# Antibody variants against a Streptomyces DUF7683 domain-containing protein

The target is a DUF7683 domain-containing protein from Streptomyces.

Target sequence: MRIVVARYEKDADSPDSVTDLSTVDVNAVSAMLGVPAAELTDVYPLEKPHRSELQRLTGVGLDLDHYEYFLEVLAD

Starting antibody Fv, numbered sequentially along each chain: VH: QVQLVQSGAEVKKPGSSVKVSCKASGGTFRLYAISWVRQAPGQGLEWMGGISQFFDITNYAQKFQGRVTITADESTSTAYMELSSLRSEDTAVYYCARSLRRSPSAIGIWGQGTMVTVSS VL: DIQMTQSPSTLSASVGDRVTITCRASRDINEFLAWYQQKPGKAPKLLIYLADDLESGVPSRFSGSGSGTEFTLTISSLQPDDFATYYCQQNLIGSPPTFGGGTKVEIK

All structures and outcomes here come from computation, not from experimental measurement.

## 1. Heavy-chain p.Phe55Ser

The change is p.Phe55Ser, and the predicted hold on the target is far looser. In the starting design, this CDR-H2 ring rests against target Val43 and Phe70. The serine variant cannot be placed reliably, but a small polar side chain probably leaves that hydrophobic patch uncovered.

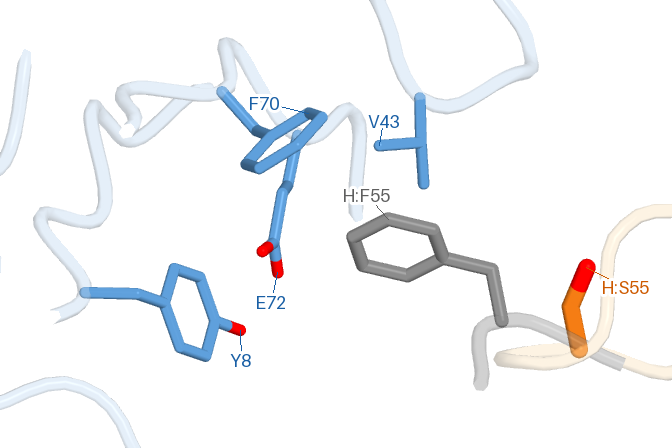
Heavy-chain p.Phe55Ser overlaid on the earlier pose near target Val43 and Phe70, with the old side chain gray, the new one orange and target residues blue. Throughout, dashed lines are the polar contacts of just the one model drawn; only those that persist from model to model count as bonds in the text.

## 2. Light-chain p.Glu31Met

With p.Glu31Met in CDR-L1, predicted binding goes up. Glutamate touches only target Pro49, whereas methionine lies against both Pro49 and Lys48. A flexible, nonpolar chain plausibly suits the proline ring and the lysine's hydrocarbon stem. This variant becomes the baseline.

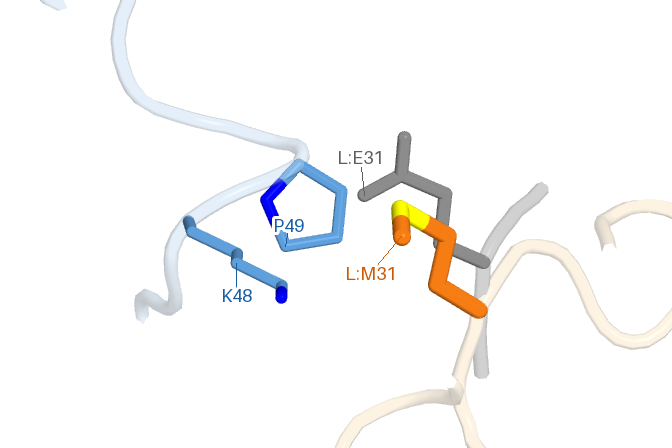
Light-chain p.Glu31Met beside target Lys48 and Pro49.

## 3. Light-chain p.Phe32Val and p.Asp53Glu

All told, the variant with p.Phe32Val and p.Asp53Glu is predicted to bind much more weakly. In the baseline, Phe32 of CDR-L1 covers target Glu47 and Pro49, and Asp53 of CDR-L2 forms a salt bridge with target Lys48. Valine offers less surface, while glutamate keeps the charge but extends it. The variant has no dependable pose, and the effects of the two swaps cannot be separated.

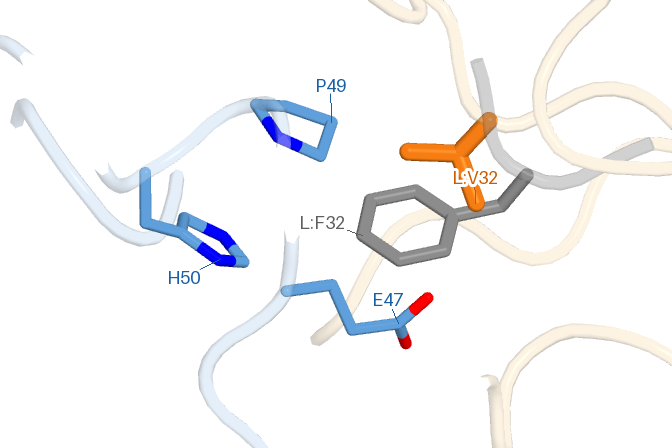
Light-chain p.Phe32Val near target Glu47, Pro49 and His50.

## 4. Heavy-chain p.Phe55Arg and light-chain p.Ile93Arg

In simulations, the variant with p.Phe55Arg and p.Ile93Arg binds far less favorably than the baseline. Phe55 normally meets target Val43 and Phe70, and Ile93 of CDR-L3 sits against target Tyr44 and Pro45. Both swaps bring charge to nonpolar contacts, which may be costly. No trustworthy pose emerges, and this pair alone cannot show which swap matters.

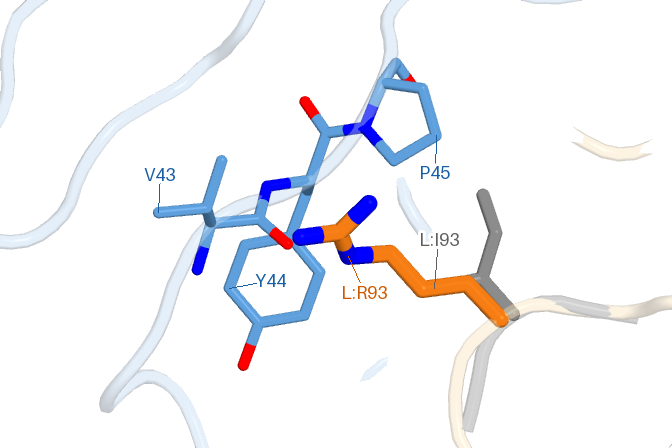
Light-chain p.Ile93Arg overlaid on the earlier pose near target Val43, Tyr44 and Pro45.

## 5. Heavy-chain p.Phe55Arg

In silico, the affinity of the p.Phe55Arg variant declines sharply, again without a reliable pose. This swap is thus enough to cause a large loss, leaving the effect of light-chain p.Ile93Arg unknown. Like serine, arginine seems a poor substitute for a ring against target Val43 and Phe70, despite its length.

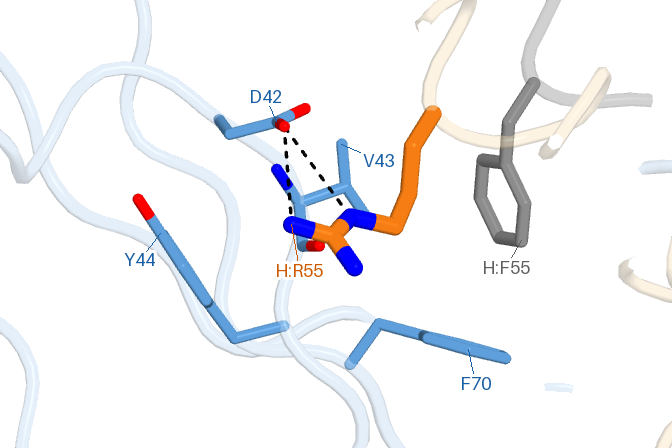
Heavy-chain p.Phe55Arg near target Asp42, Val43, Tyr44 and Phe70.

## 6. Heavy-chain p.Arg30Ser and light-chain p.Phe32Tyr

The changes are p.Arg30Ser and p.Phe32Tyr, and the modelled hold is far looser. In CDR-H1, serine gives up arginine's salt bridge with target Asp13 and finds no lasting partner. Tyr32 keeps target Pro49 and hydrogen-bonds to His50, but loses the contact with Glu47. Light-chain Leu50 also picks up target Pro49. The new contacts apparently fail to offset the losses, though neither swap can be singled out.

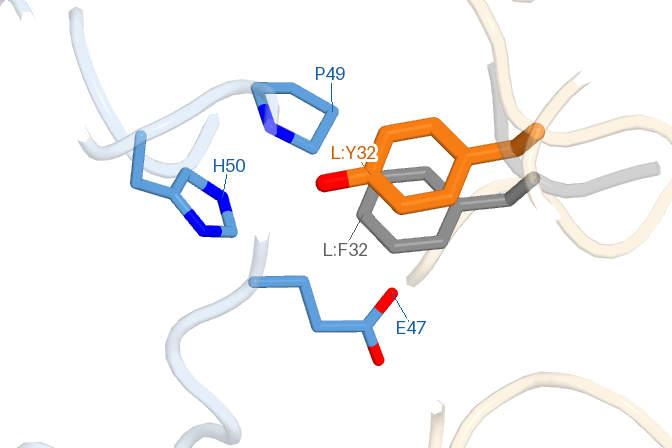
Light-chain p.Phe32Tyr beside target Glu47, Pro49 and His50.

## 7. Light-chain p.Leu50Asp

With p.Leu50Asp in CDR-L2, predicted binding drops steeply. Leucine lies against target Glu47 and Lys48, and its backbone hydrogen-bonds to Lys48. Aspartate loses these contacts and places a negative charge close to Glu47. Repulsion likely adds to the cost of the lost packing.

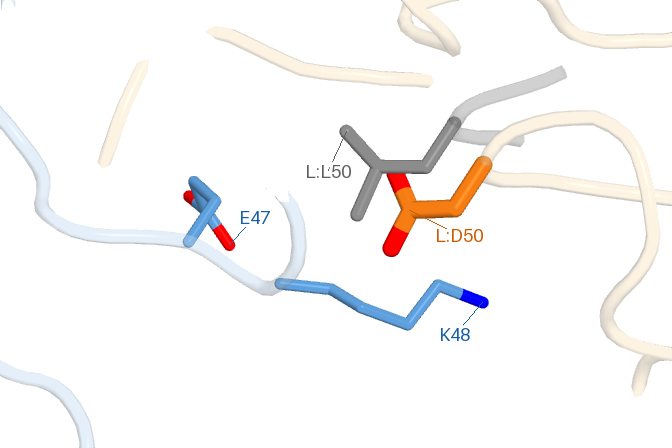
Light-chain p.Leu50Asp beside target Glu47 and Lys48.

## 8. Light-chain p.Phe32Arg

Overall, the p.Phe32Arg variant is expected to bind much more weakly. Arginine forms a salt bridge with target Glu47 in place of the ring's packing against Glu47 and Pro49. Elsewhere, heavy-chain Phe54 loses its contact with target Asp13. An exposed ion pair, competing with water, probably cannot repay the loss of an aromatic face against proline.

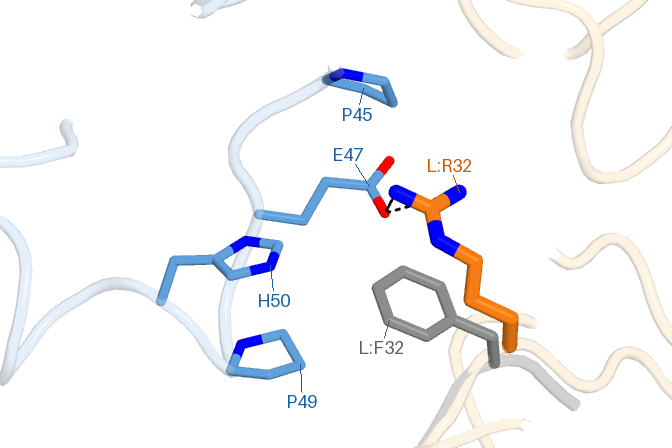
Light-chain p.Phe32Arg near target Pro45, Glu47, Pro49 and His50.

## 9. Light-chain p.Asp53Gly

In the simulated complex, the p.Asp53Gly variant binds far less favorably than the baseline. Glycine removes the carboxylate that pairs with target Lys48 and may also make CDR-L2 more flexible. Either could explain the result, but the variant's pose is too uncertain to tell.

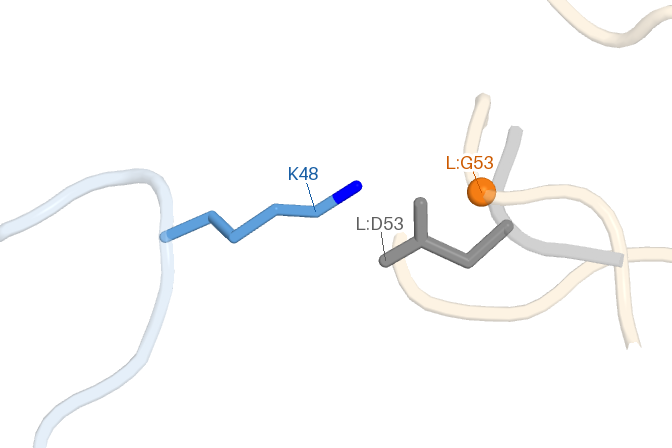
Light-chain p.Asp53Gly near target Lys48.

## 10. Light-chain p.Asp52Gly

The computed affinity of the p.Asp52Gly variant falls well below the baseline's. Asp52 also forms a salt bridge with target Lys48, and glycine makes no persistent contact in its place. The two aspartates appear to work as a pair, since neither makes up for a glycine at the other position.

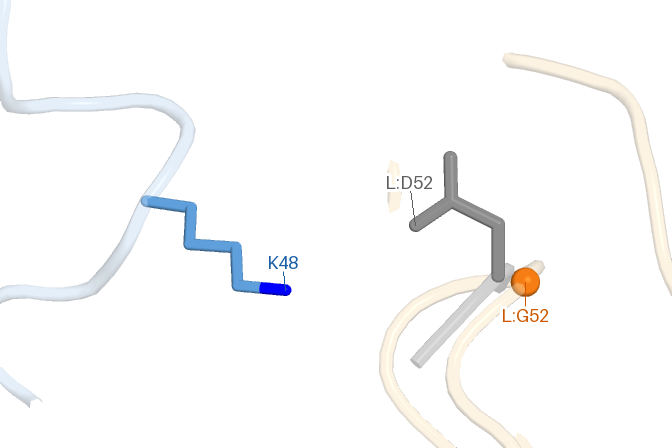
Light-chain p.Asp52Gly near target Lys48.

## 11. Light-chain p.Leu50Ile

The change is p.Leu50Ile, and the predicted hold is looser. Isoleucine touches target Lys48 and Pro49, but lacks leucine's contact with Glu47 and its backbone hydrogen bond to Lys48. Heavy-chain Pro104 gains a contact with target Glu47, and Ser105 a hydrogen bond to it. Staying nonpolar seems to limit the loss relative to aspartate, although branching next to the backbone may alter the fit.

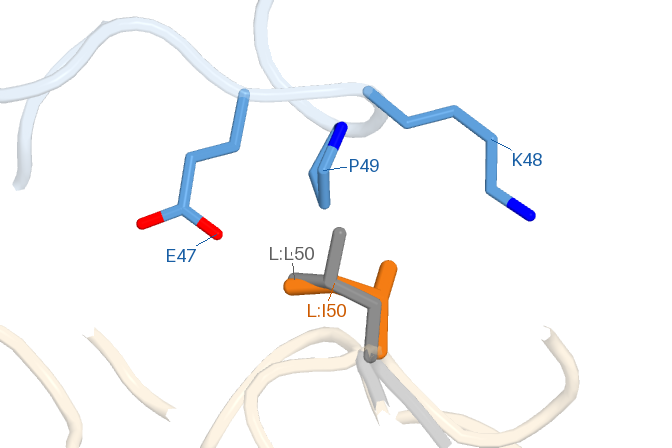
Light-chain p.Leu50Ile beside target Glu47, Lys48 and Pro49.

## 12. Heavy-chain p.Ala106Gln

With p.Ala106Gln in CDR-H3, predicted binding goes up. Neither alanine nor glutamine stays in contact with the target, so the contacts do not explain the gain. An effect on loop shape is only a possibility. The swap joins light-chain p.Glu31Met in the baseline.

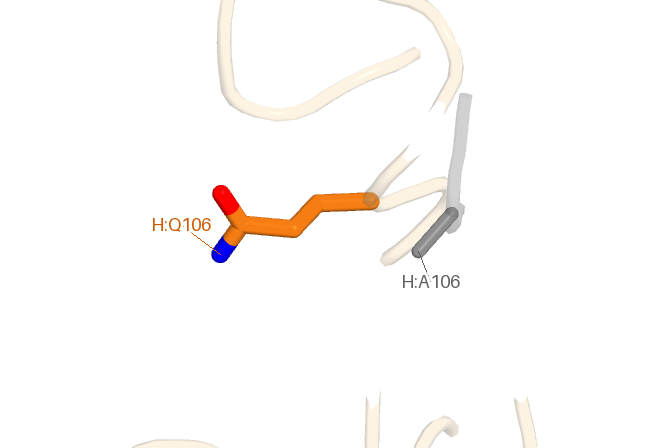
Heavy-chain p.Ala106Gln, with no target residue near enough to be shown.

## 13. Heavy-chain p.Phe54Ile

All told, the p.Phe54Ile variant is predicted to bind more weakly. This CDR-H2 phenylalanine leans against target Tyr8 and Asp13, whereas isoleucine only grazes Ala12 and Asp13. The shorter side chain probably lacks the reach and flat face needed to engage the tyrosine.

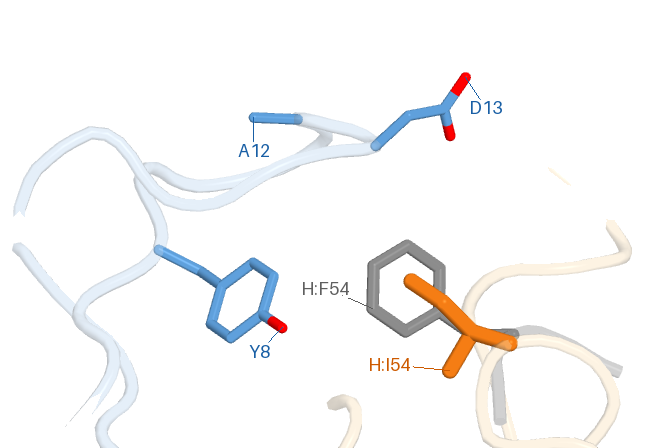
Heavy-chain p.Phe54Ile near target Tyr8, Ala12 and Asp13.

## 14. Heavy-chain p.Thr28Ser

In simulations, the p.Thr28Ser variant binds about as favorably as the baseline. Neither residue keeps a contact with the target from this CDR-H1 position, so removing a methyl group plausibly changes little. The baseline retains threonine.

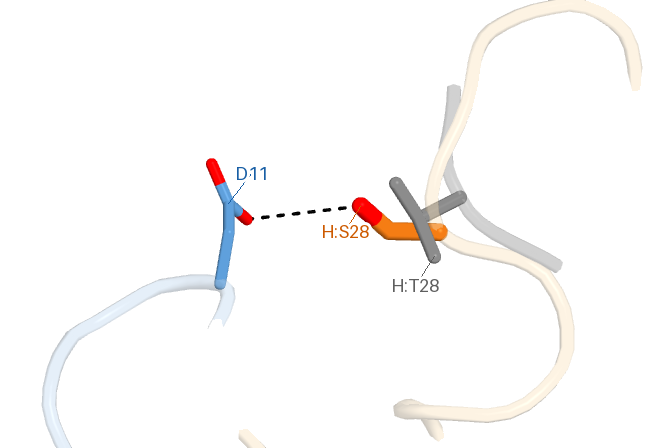
Heavy-chain p.Thr28Ser near target Asp11.

## 15. Heavy-chain p.Phe55Ile

In silico, the affinity of the p.Phe55Ile variant declines sharply. Isoleucine keeps target Val43 but no longer reaches Phe70. Neighboring heavy-chain Phe54 takes up target Phe70 and lets go of Asp13. In the light chain, Phe32 loses target His50, and Leu50 loses its backbone hydrogen bond to target Lys48. Together with the serine and arginine results, this suggests that the site needs a broad ring spanning Val43 and Phe70, and that hydrophobicity alone is insufficient.

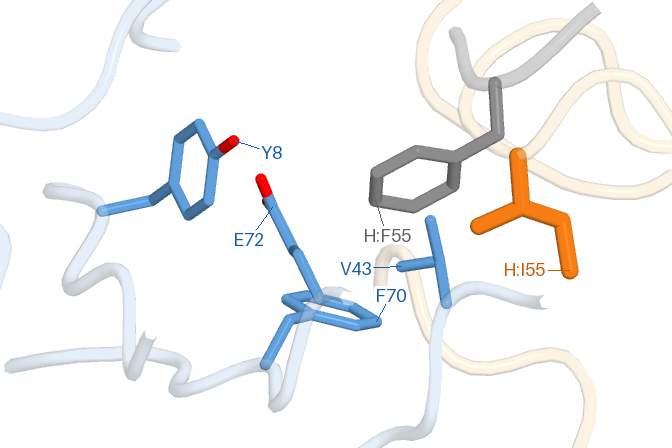
Heavy-chain p.Phe55Ile near target Tyr8, Val43, Phe70 and Glu72.

## 16. Light-chain p.Leu50Val

The change is p.Leu50Val, and the modelled hold is looser. Like isoleucine, valine touches target Lys48 and Pro49 while giving up the Glu47 contact and the backbone hydrogen bond to Lys48. Both residues branch at the beta carbon, which suggests that leucine's shape matters as well as its nonpolar character.

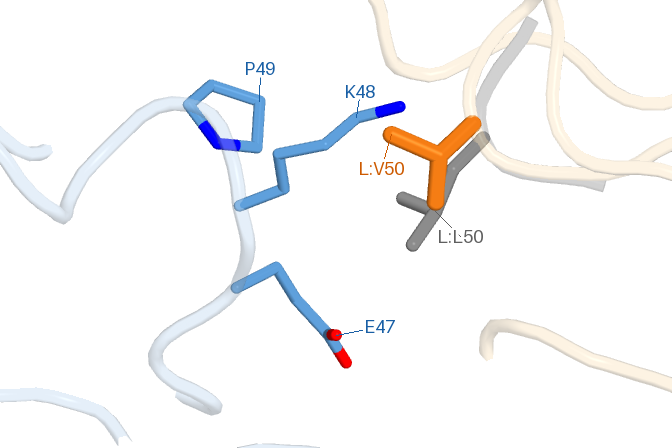
Light-chain p.Leu50Val beside target Glu47, Lys48 and Pro49.

## 17. Heavy-chain p.Thr28Ser and light-chain p.Asn30Phe

With p.Thr28Ser and p.Asn30Phe together, predicted binding goes up. Ser28 just brushes target Asp11. In CDR-L1, Asn30 touches only target Pro49, while phenylalanine covers Leu33, Gly34 and Pro49. Light-chain Arg27 also gains a hydrogen bond to the backbone of target Gly34. Because p.Thr28Ser alone makes little difference, the ring's wider nonpolar contact is the likely source of the gain. Both swaps are kept.

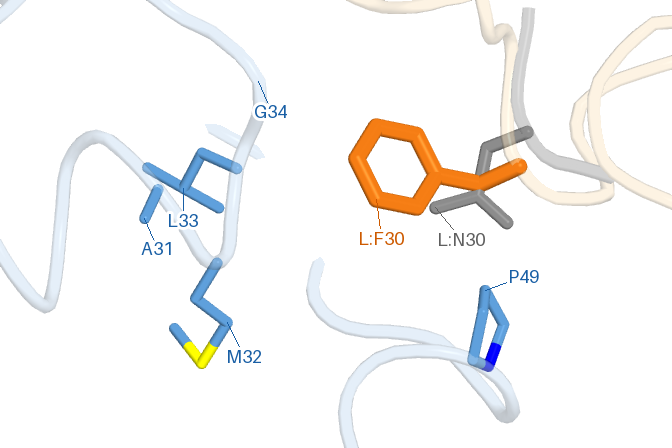
Light-chain p.Asn30Phe near target Leu33, Gly34 and Pro49.

## The resulting design

The best design overall is variant 17, carrying heavy-chain p.Thr28Ser and p.Ala106Gln and light-chain p.Asn30Phe and p.Glu31Met. It is predicted to bind far better than the starting design, and its interface is modelled with confidence.

Final sequence: VH: QVQLVQSGAEVKKPGSSVKVSCKASGGSFRLYAISWVRQAPGQGLEWMGGISQFFDITNYAQKFQGRVTITADESTSTAYMELSSLRSEDTAVYYCARSLRRSPSQIGIWGQGTMVTVSS VL: DIQMTQSPSTLSASVGDRVTITCRASRDIFMFLAWYQQKPGKAPKLLIYLADDLESGVPSRFSGSGSGTEFTLTISSLQPDDFATYYCQQNLIGSPPTFGGGTKVEIK

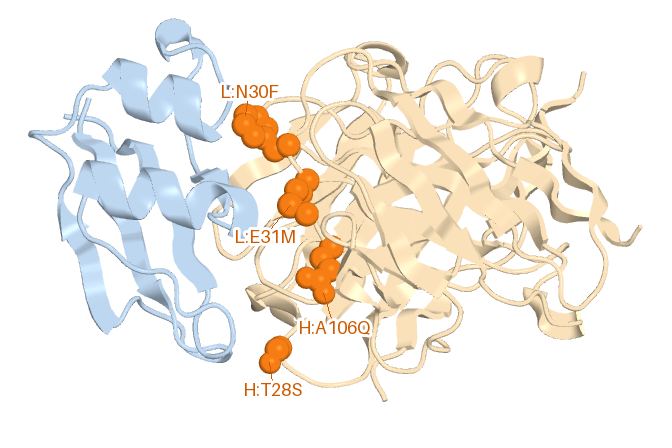
The final complex, with the target pale blue, the binder pale orange and the side chains that differ from the start as orange spheres.

## What this target wants from a binder

On the heavy chain, the predictions favor aromatic rings in CDR-H2: Phe54 against target Tyr8 and Asp13, and Phe55 across target Val43 and Phe70. In CDR-H3, Arg102 lies against target Tyr8 and Phe70, forms a salt bridge with Glu68, and hydrogen-bonds to the backbones of Glu9 and Ala12. It looks central, although no variant tests it. Gln106 is favored for reasons the contacts leave open.

On the light chain, the predictions favor nonpolar cover around target Pro49, supplied by Phe30, Met31 and Phe32, with Phe30 extending to target Leu33 and Gly34. They also favor leucine at position 50 beside target Glu47, and both Asp52 and Asp53 paired with target Lys48. Ile93 rests against target Tyr44 and Pro45, but is never changed on its own.

The predictions argue against replacing the interface phenylalanines with smaller or charged residues, even when a salt bridge results. They also disfavor an acidic or beta-branched residue at light-chain position 50, and glycine in place of either aspartate that holds target Lys48.